The starting design is a 125-residue nanobody, modelled against a STAS domain-containing protein from Alphaproteobacteria. Every structure and outcome here is a computed prediction, untested by experiment.

The target sequence is: MRKERHMNRLVALPERLDHDAARDLHAELAIHRGFNLVIDGSSVRVVGALAAQVLVAAARDWGVQNTTLSVATSIAMKSDLERLGVLDELSIQEAI

The starting nanobody, numbered sequentially rather than by an antibody scheme, is: QVQLVESGGGVVQPGRSLRLSCAASGSTSSIWEMGWYRQAPGKQRELVASINLLFGIINYADSVKGRFTISRDNSKNTMYLQMNSLKPEDTAVYYCYAQATVYGDSPFGRPKHYWGQGTQVTVSS

Computed backbone of the complex, before any changes:
């Protein structure tokens, strides 16, 4: 990989973060472990409990690695995370 | 597919200004980051300025802070770099870049990088 040190890594989330997506989410995020990562959740319409727990676990892991995990949320994604009681555990940045 | 075309480079005296333009075409709605890199002869390519379109965050290299301003005209899919108080050290080929989200077989989107052809900026006394 050419050294574009300022190139951000990104994972864009599908519209539905259901049970099946949660397993795939864990694997997708693992590719970027040890690097700063942007999660683009701006298209998300629903977040299931398992996917939310995967996001929380990732936020804790990135913190331990001294890397940043920045999450852009849709209105729906933020609402679901708040209802699931995990919003405060994530480093949510407001999408524009 | 995204195409990027730079313009506005040239030869100028120290202390003068130039404005670079980068016109984006194609699948521009999928772009989530744009910016400028530069490469001087014998040096590694370095970030000059970037705009993160997801968060609205702008970053500058320390060497250009206060002198260069990045901006974007969303209606024209055009990004600009206003370069004031130019110095000989700013001499380089300037490249526009963009990152766009693409999907393959995965439900998750991933970045793809696009580069312009480059435009020469020469600051010479």
């Amino acid at each position: 990989m050419r050294k574009e040190r300022h190139m951000n890594r990104l994972v864009a989330l599908p519209e539905r973060l259901d049970h099946d997506a949660a397993r795939d989410l864990h694997a997708e995020l693992a590719i970027h472990r040890g690097f700063n990562l942007v999660i683009d959740g701006s298209s998300v319409r629903v977040v299931g409990a398992l996917a939310a727990q995967v996001l929380v676990a990732a936020a804790r892991d990135w913190g331990v690695q001294n890397t940043t995990l920045s999450v852009a949320t849709s209105i729906a994604m933020k609402s679901d995370l708040e209802r699931l009681g995990v919003l405060d555990e994530l480093s949510i940045q407001e999408a524009i | 597919q995204v195409q990027l075309v730079e313009s506005g480079g040239g030869v100028v005296q120290p202390g003068r200004s130039l404005r670079l333009s980068c016109a984006a075409s194609g699948s521009t709605s999928s772009i989530w980051e744009m910016g400028w890199y530069r490469q001087a002869p014998g040096k590694q390519r370095e970030l000059v300025a970037s705009i993160n379109l997801l968060f609205g965050i702008i970053n500058y290299a320390d060497s250009v802070k206060g002198r260069f301003t990045i901006s974007r005209d969303n209606s024209k899919n055009t990004m600009y770099l206003q370069m004031n108080s130019l110095k000989p050290e700013d001499t380089a080929v300037y490249y526009c870049y963009a990152q766009a989200t693409v999907y393959g077989d995965s439900p998750f989107g991933r970045p793809k990088h696009y580069w312009g052809q480059g435009t020469q900026v020469t600051v010479s006394s």

The binder's CDR3 lies along the target strand around L10 and A12, placing F108 between that strand and a neighbouring helix. CDR1 meets the target's N8 and L10, while CDR2 reaches the strands bearing V38, D40 and A72, along with the C-terminal tail. Framework and CDR3 residues gather around the target's M7. Each step below makes one substitution in the template, meaning the best design so far.

Could L53P give the binder a tighter hold on the target? No, the predicted hold is far looser. L53, in CDR2, only grazes the target's I96, yet with proline the model cannot settle on a pose. Proline restricts the backbone and removes its amide hydrogen, so it may distort the loop.

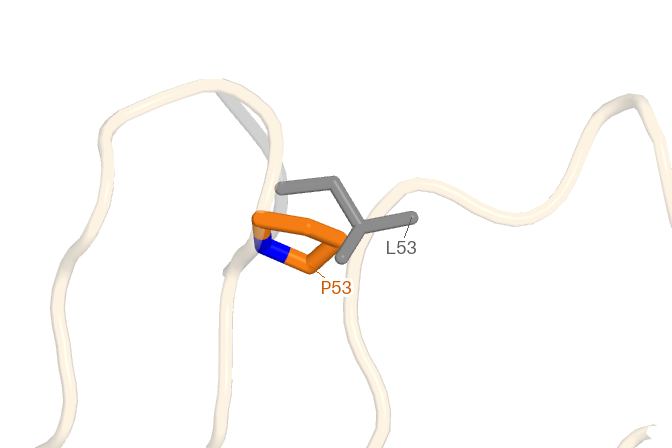
L53P, with no target residue near enough to draw; close-ups show the old side chain in gray, the new one in orange and target residues in blue. These views use one predicted model apiece and draw its polar contacts as dashes; a bond that most other predictions lack is treated as absent in the text.

Is R110P harmful or helpful? Very harmful, the prediction says. R110, in CDR3, forms a salt bridge with E28 on the target's helix, and the proline variant has no reliable pose. Charge and backbone freedom change together, so this step cannot tell us which matters.

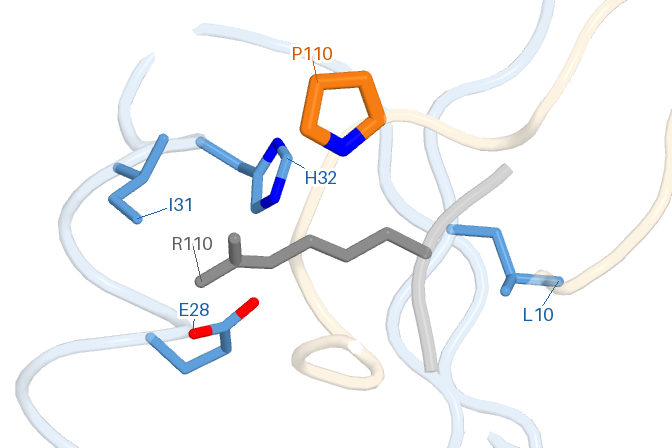
R110P laid onto the template's pose, beside target L10, E28, I31 and H32.

Which way does F108W shift affinity? Downward; predicted affinity drops sharply. Tryptophan touches the same target residues as the CDR3 phenylalanine: V11, L13, P14, D24, L25 and E28. Elsewhere, though, the binder's Q99 loses its hydrogen bond to the target's N8 backbone, P107 leaves target P14, and F55 leaves target V71. The larger ring may fit only by nudging the binder out of place.

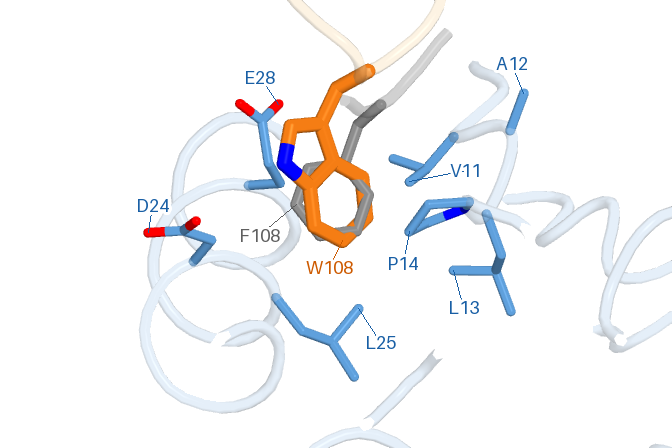
F108W among target V11, L13, P14, D24, L25 and E28.

Could E33N tighten the hold? No, the modelled hold stays similar. E33, in CDR1, hydrogen-bonds to the target's N8, which the shorter asparagine merely brushes. That bond seems to add little, perhaps because water can satisfy the same polar groups.

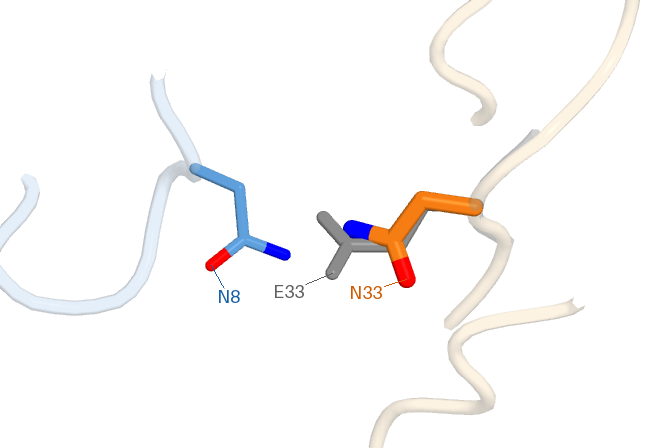
E33N beside target N8.

Does P111A hurt or help? It helps, by the prediction, and becomes part of the template. P111, in CDR3, rests against the target's L10. Alanine hardly reaches it, but the binder's T101 now packs there, while Q99 slips off the target's M7. A smaller, less constrained residue may let the loop settle more comfortably around L10.

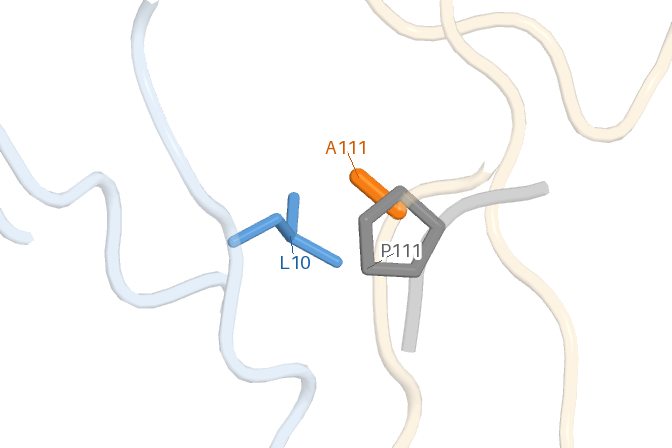
P111A beside target L10.

In which direction does L53I move affinity? Neither; predicted affinity is about unchanged. Leucine's faint contact with the target's I96 gives way to no steady contact at all. This side chain seems to do little at the interface, which supports a backbone explanation for the earlier proline result.

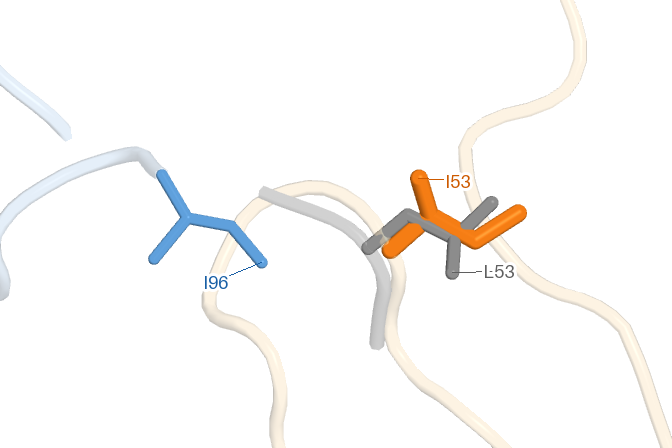
L53I near target I96.

Could R110S give a firmer grip? No, the computed grip stays much the same. Serine gives up the salt bridge to the target's E28 and only skims L10. The charge pair therefore looks dispensable, and R110P more likely suffered from what proline does to the loop.

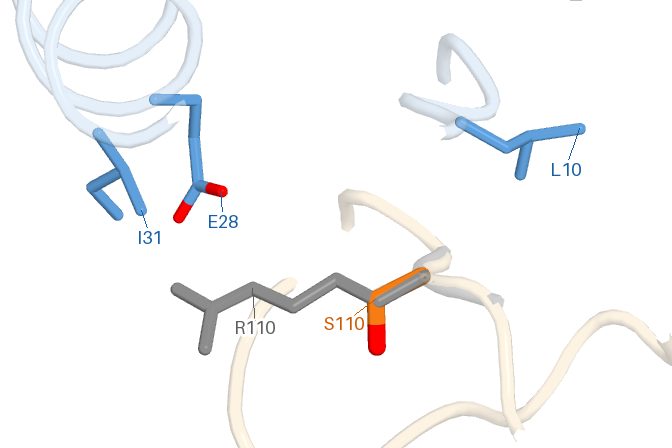
R110S near target L10, E28 and I31.

Is G109P harmful or helpful? Severely harmful, in the model. G109, in CDR3, makes a backbone-to-backbone hydrogen bond with the target's A12, and with proline no dependable pose emerges. Proline can neither donate such a bond nor adopt many of glycine's backbone angles, and either limit could matter here.

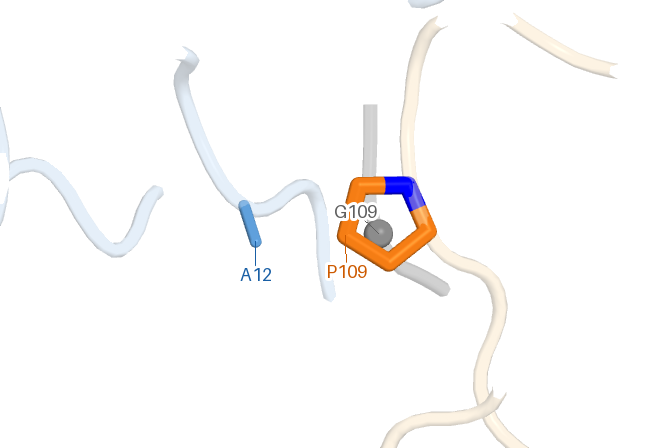
G109P beside target A12.

Which way does F55L push affinity? Upward; predicted affinity rises, and L55 joins A111 in the template. The CDR2 phenylalanine spreads across the target's V38, S70, V71, A72 and Q93, whereas leucine keeps only A72 and Q93. The contacts alone do not explain the gain, though a smaller side chain may be easier to accommodate against these strands.

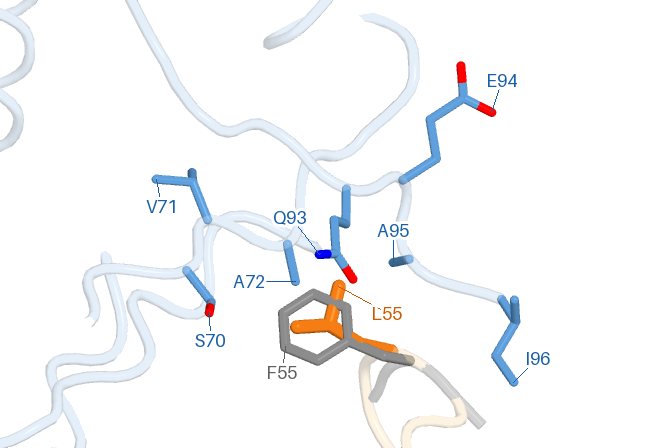
F55L beside target S70, V71, A72 and Q93 through I96.

Could N52P strengthen the hold? No, the predicted hold is looser. N52, in CDR2, barely reaches the target's V38. Proline packs against the target's I96 instead, and its neighbours gain contacts too: L54 with target A72, and L55 with target V38 and S70. In CDR1, however, W32 loses target R9 and E33 loses its bond to target N8. CDR2 may be shifting at the expense of the wider fit.

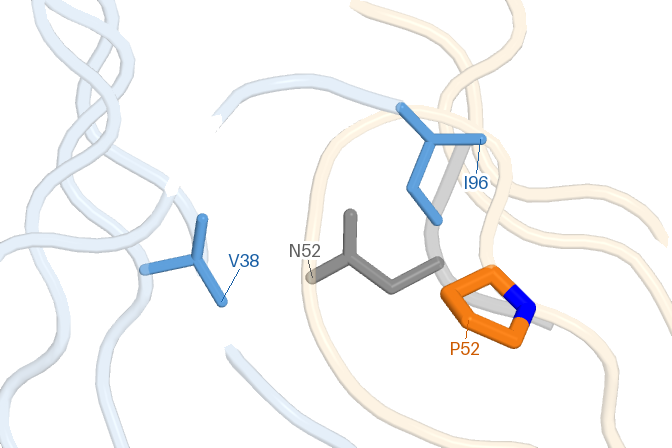
N52P near target V38 and I96.

Does L55N hurt or help? Neither, according to the prediction, so leucine stays. Asparagine keeps contact with the target's Q93 but drops A72, while the binder's L54 picks up A72 and its I57 meets Q93. With neighbours apparently able to compensate, position 55 does not seem to require a hydrophobic side chain.

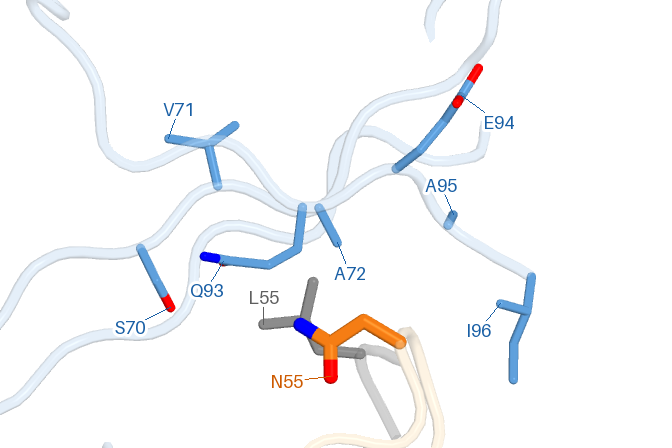
L55N beside target S70, V71, A72 and Q93 through I96.

Where does G109M take affinity? Downward, and steeply, in the model. Methionine preserves the backbone hydrogen bond to the target's A12 and adds packing against that residue, so the contacts do not account for the drop. Taken with the proline result, it suggests that the loop needs glycine's flexibility or tiny size.

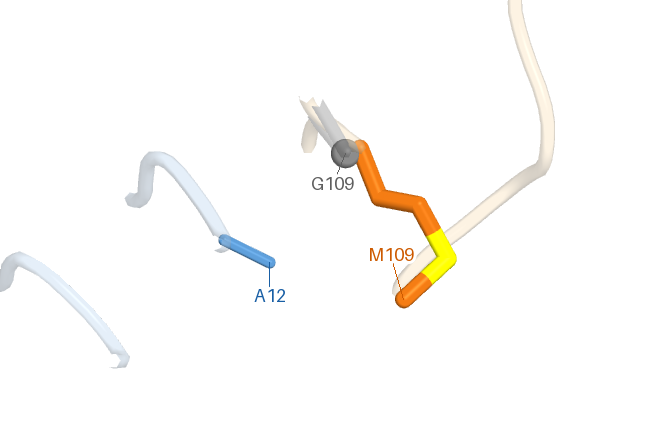
G109M beside target A12.

Could W32L give the binder a tighter hold? No, a much looser one is predicted. In the template, this CDR1 tryptophan covers the target's N8, R9, L10 and V38, while leucine just grazes L10 and D40. New packing of the binder's E33 on target N8, and of L54 on target A72, does not make up for it. The broad indole ring probably shields a surface that leucine cannot span.

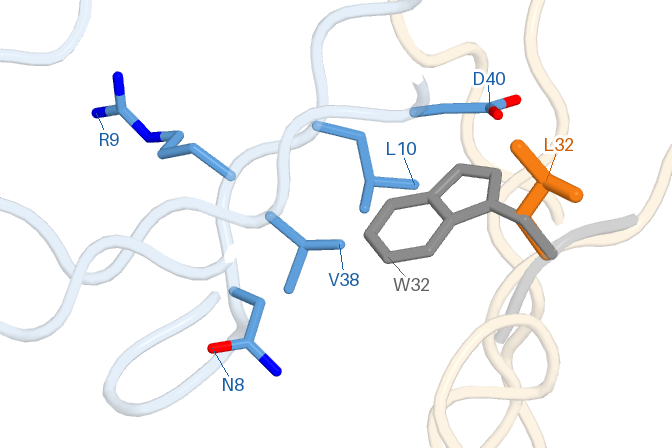
W32L among target N8, R9, L10, V38 and D40.

Is L54G harmful or helpful? Strongly harmful, the model suggests. Glycine keeps CDR2's backbone hydrogen bond with the target's I96 but loses leucine's packing on D40. The binder's W32 also comes away from target R9 and V38, and E33's bond to target N8 goes, although framework L47 gains contact with target H6. Leucine's bulk may steady both CDR2 and the neighbouring tryptophan.

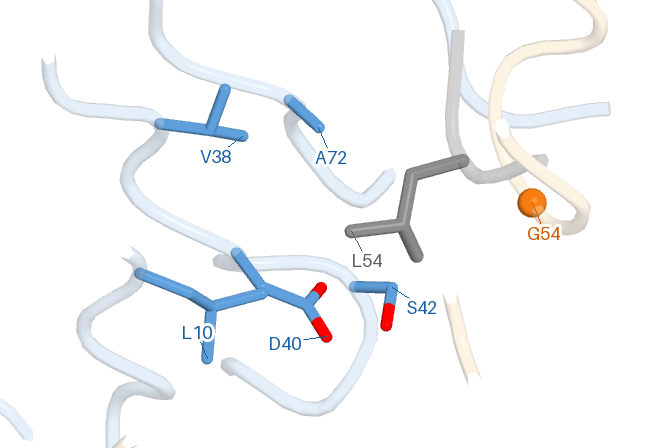
L54G near target L10, V38, D40, S42 and A72.

Which way does F108S shift affinity? Far downward, by the prediction. Phenylalanine fills the groove between the target's V11, L13 and P14 and its helix, and with serine the model finds no convincing pose. A small polar side chain would leave that largely hydrophobic space empty.

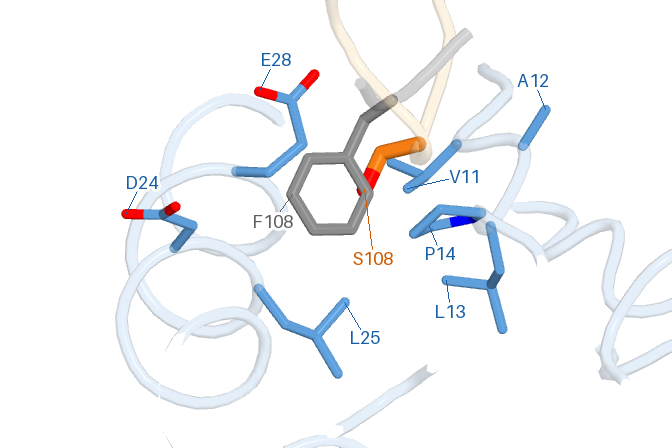
F108S laid onto the template's pose, among target V11, L13, P14, D24, L25 and E28.

Could A111V tighten the grip? No, the modelled grip is far looser. Valine restores direct packing on the target's L10, but the binder's T101 loses that contact and W32 loses target R9 and V38. The binder's E33 and Y37 gain hydrogen bonds to the backbone of target N8 and M7, respectively, without rescuing it. As with the original proline, a residue larger than alanine seems to keep T101 off L10, and valine's branching may disturb the fit further.

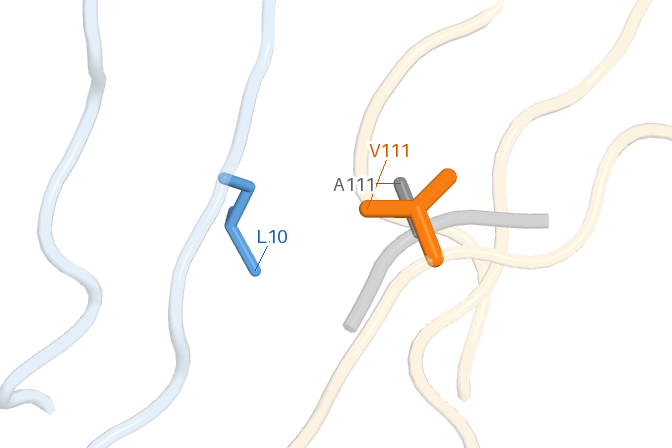
A111V beside target L10.

Does F108N hurt or help? It is predicted to hurt badly. The phenylalanine's packing between strand and helix gives way to no trustworthy pose. Asparagine is larger than serine but still polar, and probably a poor partner for the target's V11, L13 and L25. Since tryptophan also fares poorly, the groove appears selective for both size and chemistry.

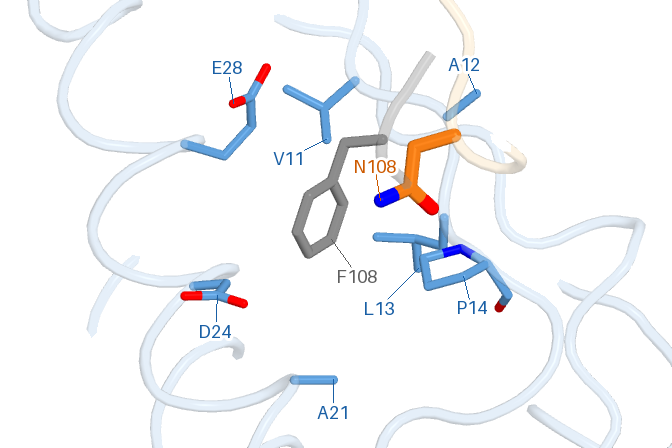
F108N laid onto the template's pose, among target V11, L13, P14, A21, D24 and E28.

In which direction does W32Y move affinity? Downward; the computed drop is large. Of tryptophan's target contacts, tyrosine keeps L10 but loses N8, R9 and V38. The binder's E33 and Q99 also lose their hydrogen bonds to target N8, while L54 gains target A72. An aromatic ring alone seems insufficient, and as with leucine, the missing ingredient is probably tryptophan's breadth.

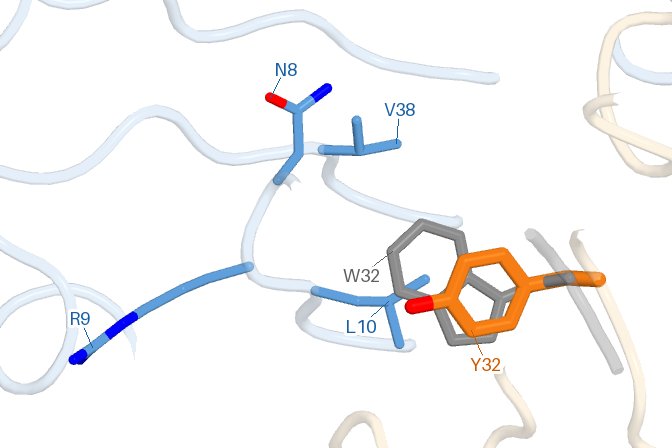
W32Y among target N8, R9, L10 and V38.

Could G109P give a tighter hold now that the template carries L55? No, the predicted hold is again far looser. This time there is a pose, with proline against the target's A12, but glycine's backbone hydrogen bond is gone. The binder also loses contacts of F108 with target L13, T101 with target L10 and W32 with target V38, suggesting that the disturbance spreads beyond the loop.

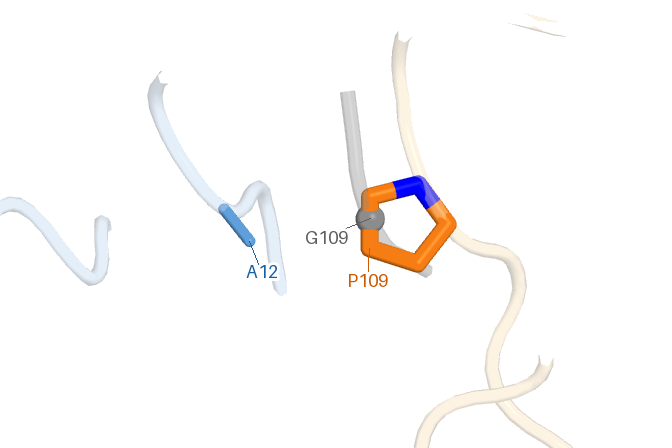
G109P next to target A12.

The best design overall carries P111A and F55L. It is predicted to bind far better than the starting design, with a confidently modelled interface.

Its sequence is: QVQLVESGGGVVQPGRSLRLSCAASGSTSSIWEMGWYRQAPGKQRELVASINLLLGIINYADSVKGRFTISRDNSKNTMYLQMNSLKPEDTAVYYCYAQATVYGDSPFGRAKHYWGQGTQVTVSS

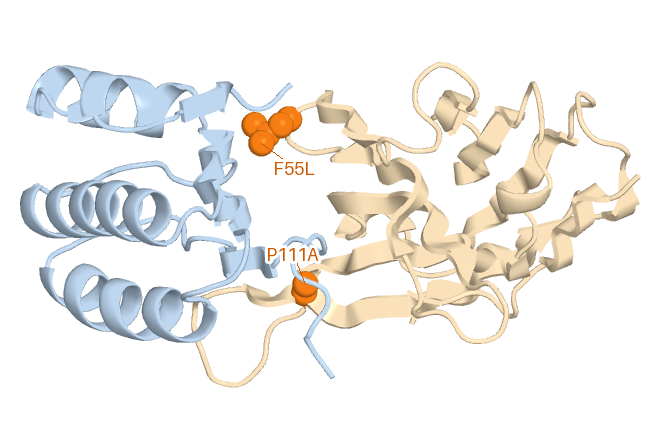
The whole final complex, with the target in pale blue, the binder in pale orange and the side chains that differ from the start as orange spheres.

So what does this target want from a binder? The predictions favor phenylalanine at binder position 108 to fill the groove between strand and helix, followed by glycine at 109 to pair with the backbone of target A12. They favor tryptophan at 32, spanning target N8 through L10 and V38, and leucine over glycine at 54, against target D40. The binder's Y37, Y97, Q99, H113 and W115 surround target M7 in the final model, but no step tests them.

Elsewhere, the predictions favor restraint: alanine at binder position 111, and leucine or asparagine rather than phenylalanine at 55. The hydrogen bond from E33 and the salt bridge from R110 each appear optional. They argue against proline at 52, 53, 109 and 110, against extra bulk at 108, 109 and 111, and against shrinking the side chains at 32, 54 and 108.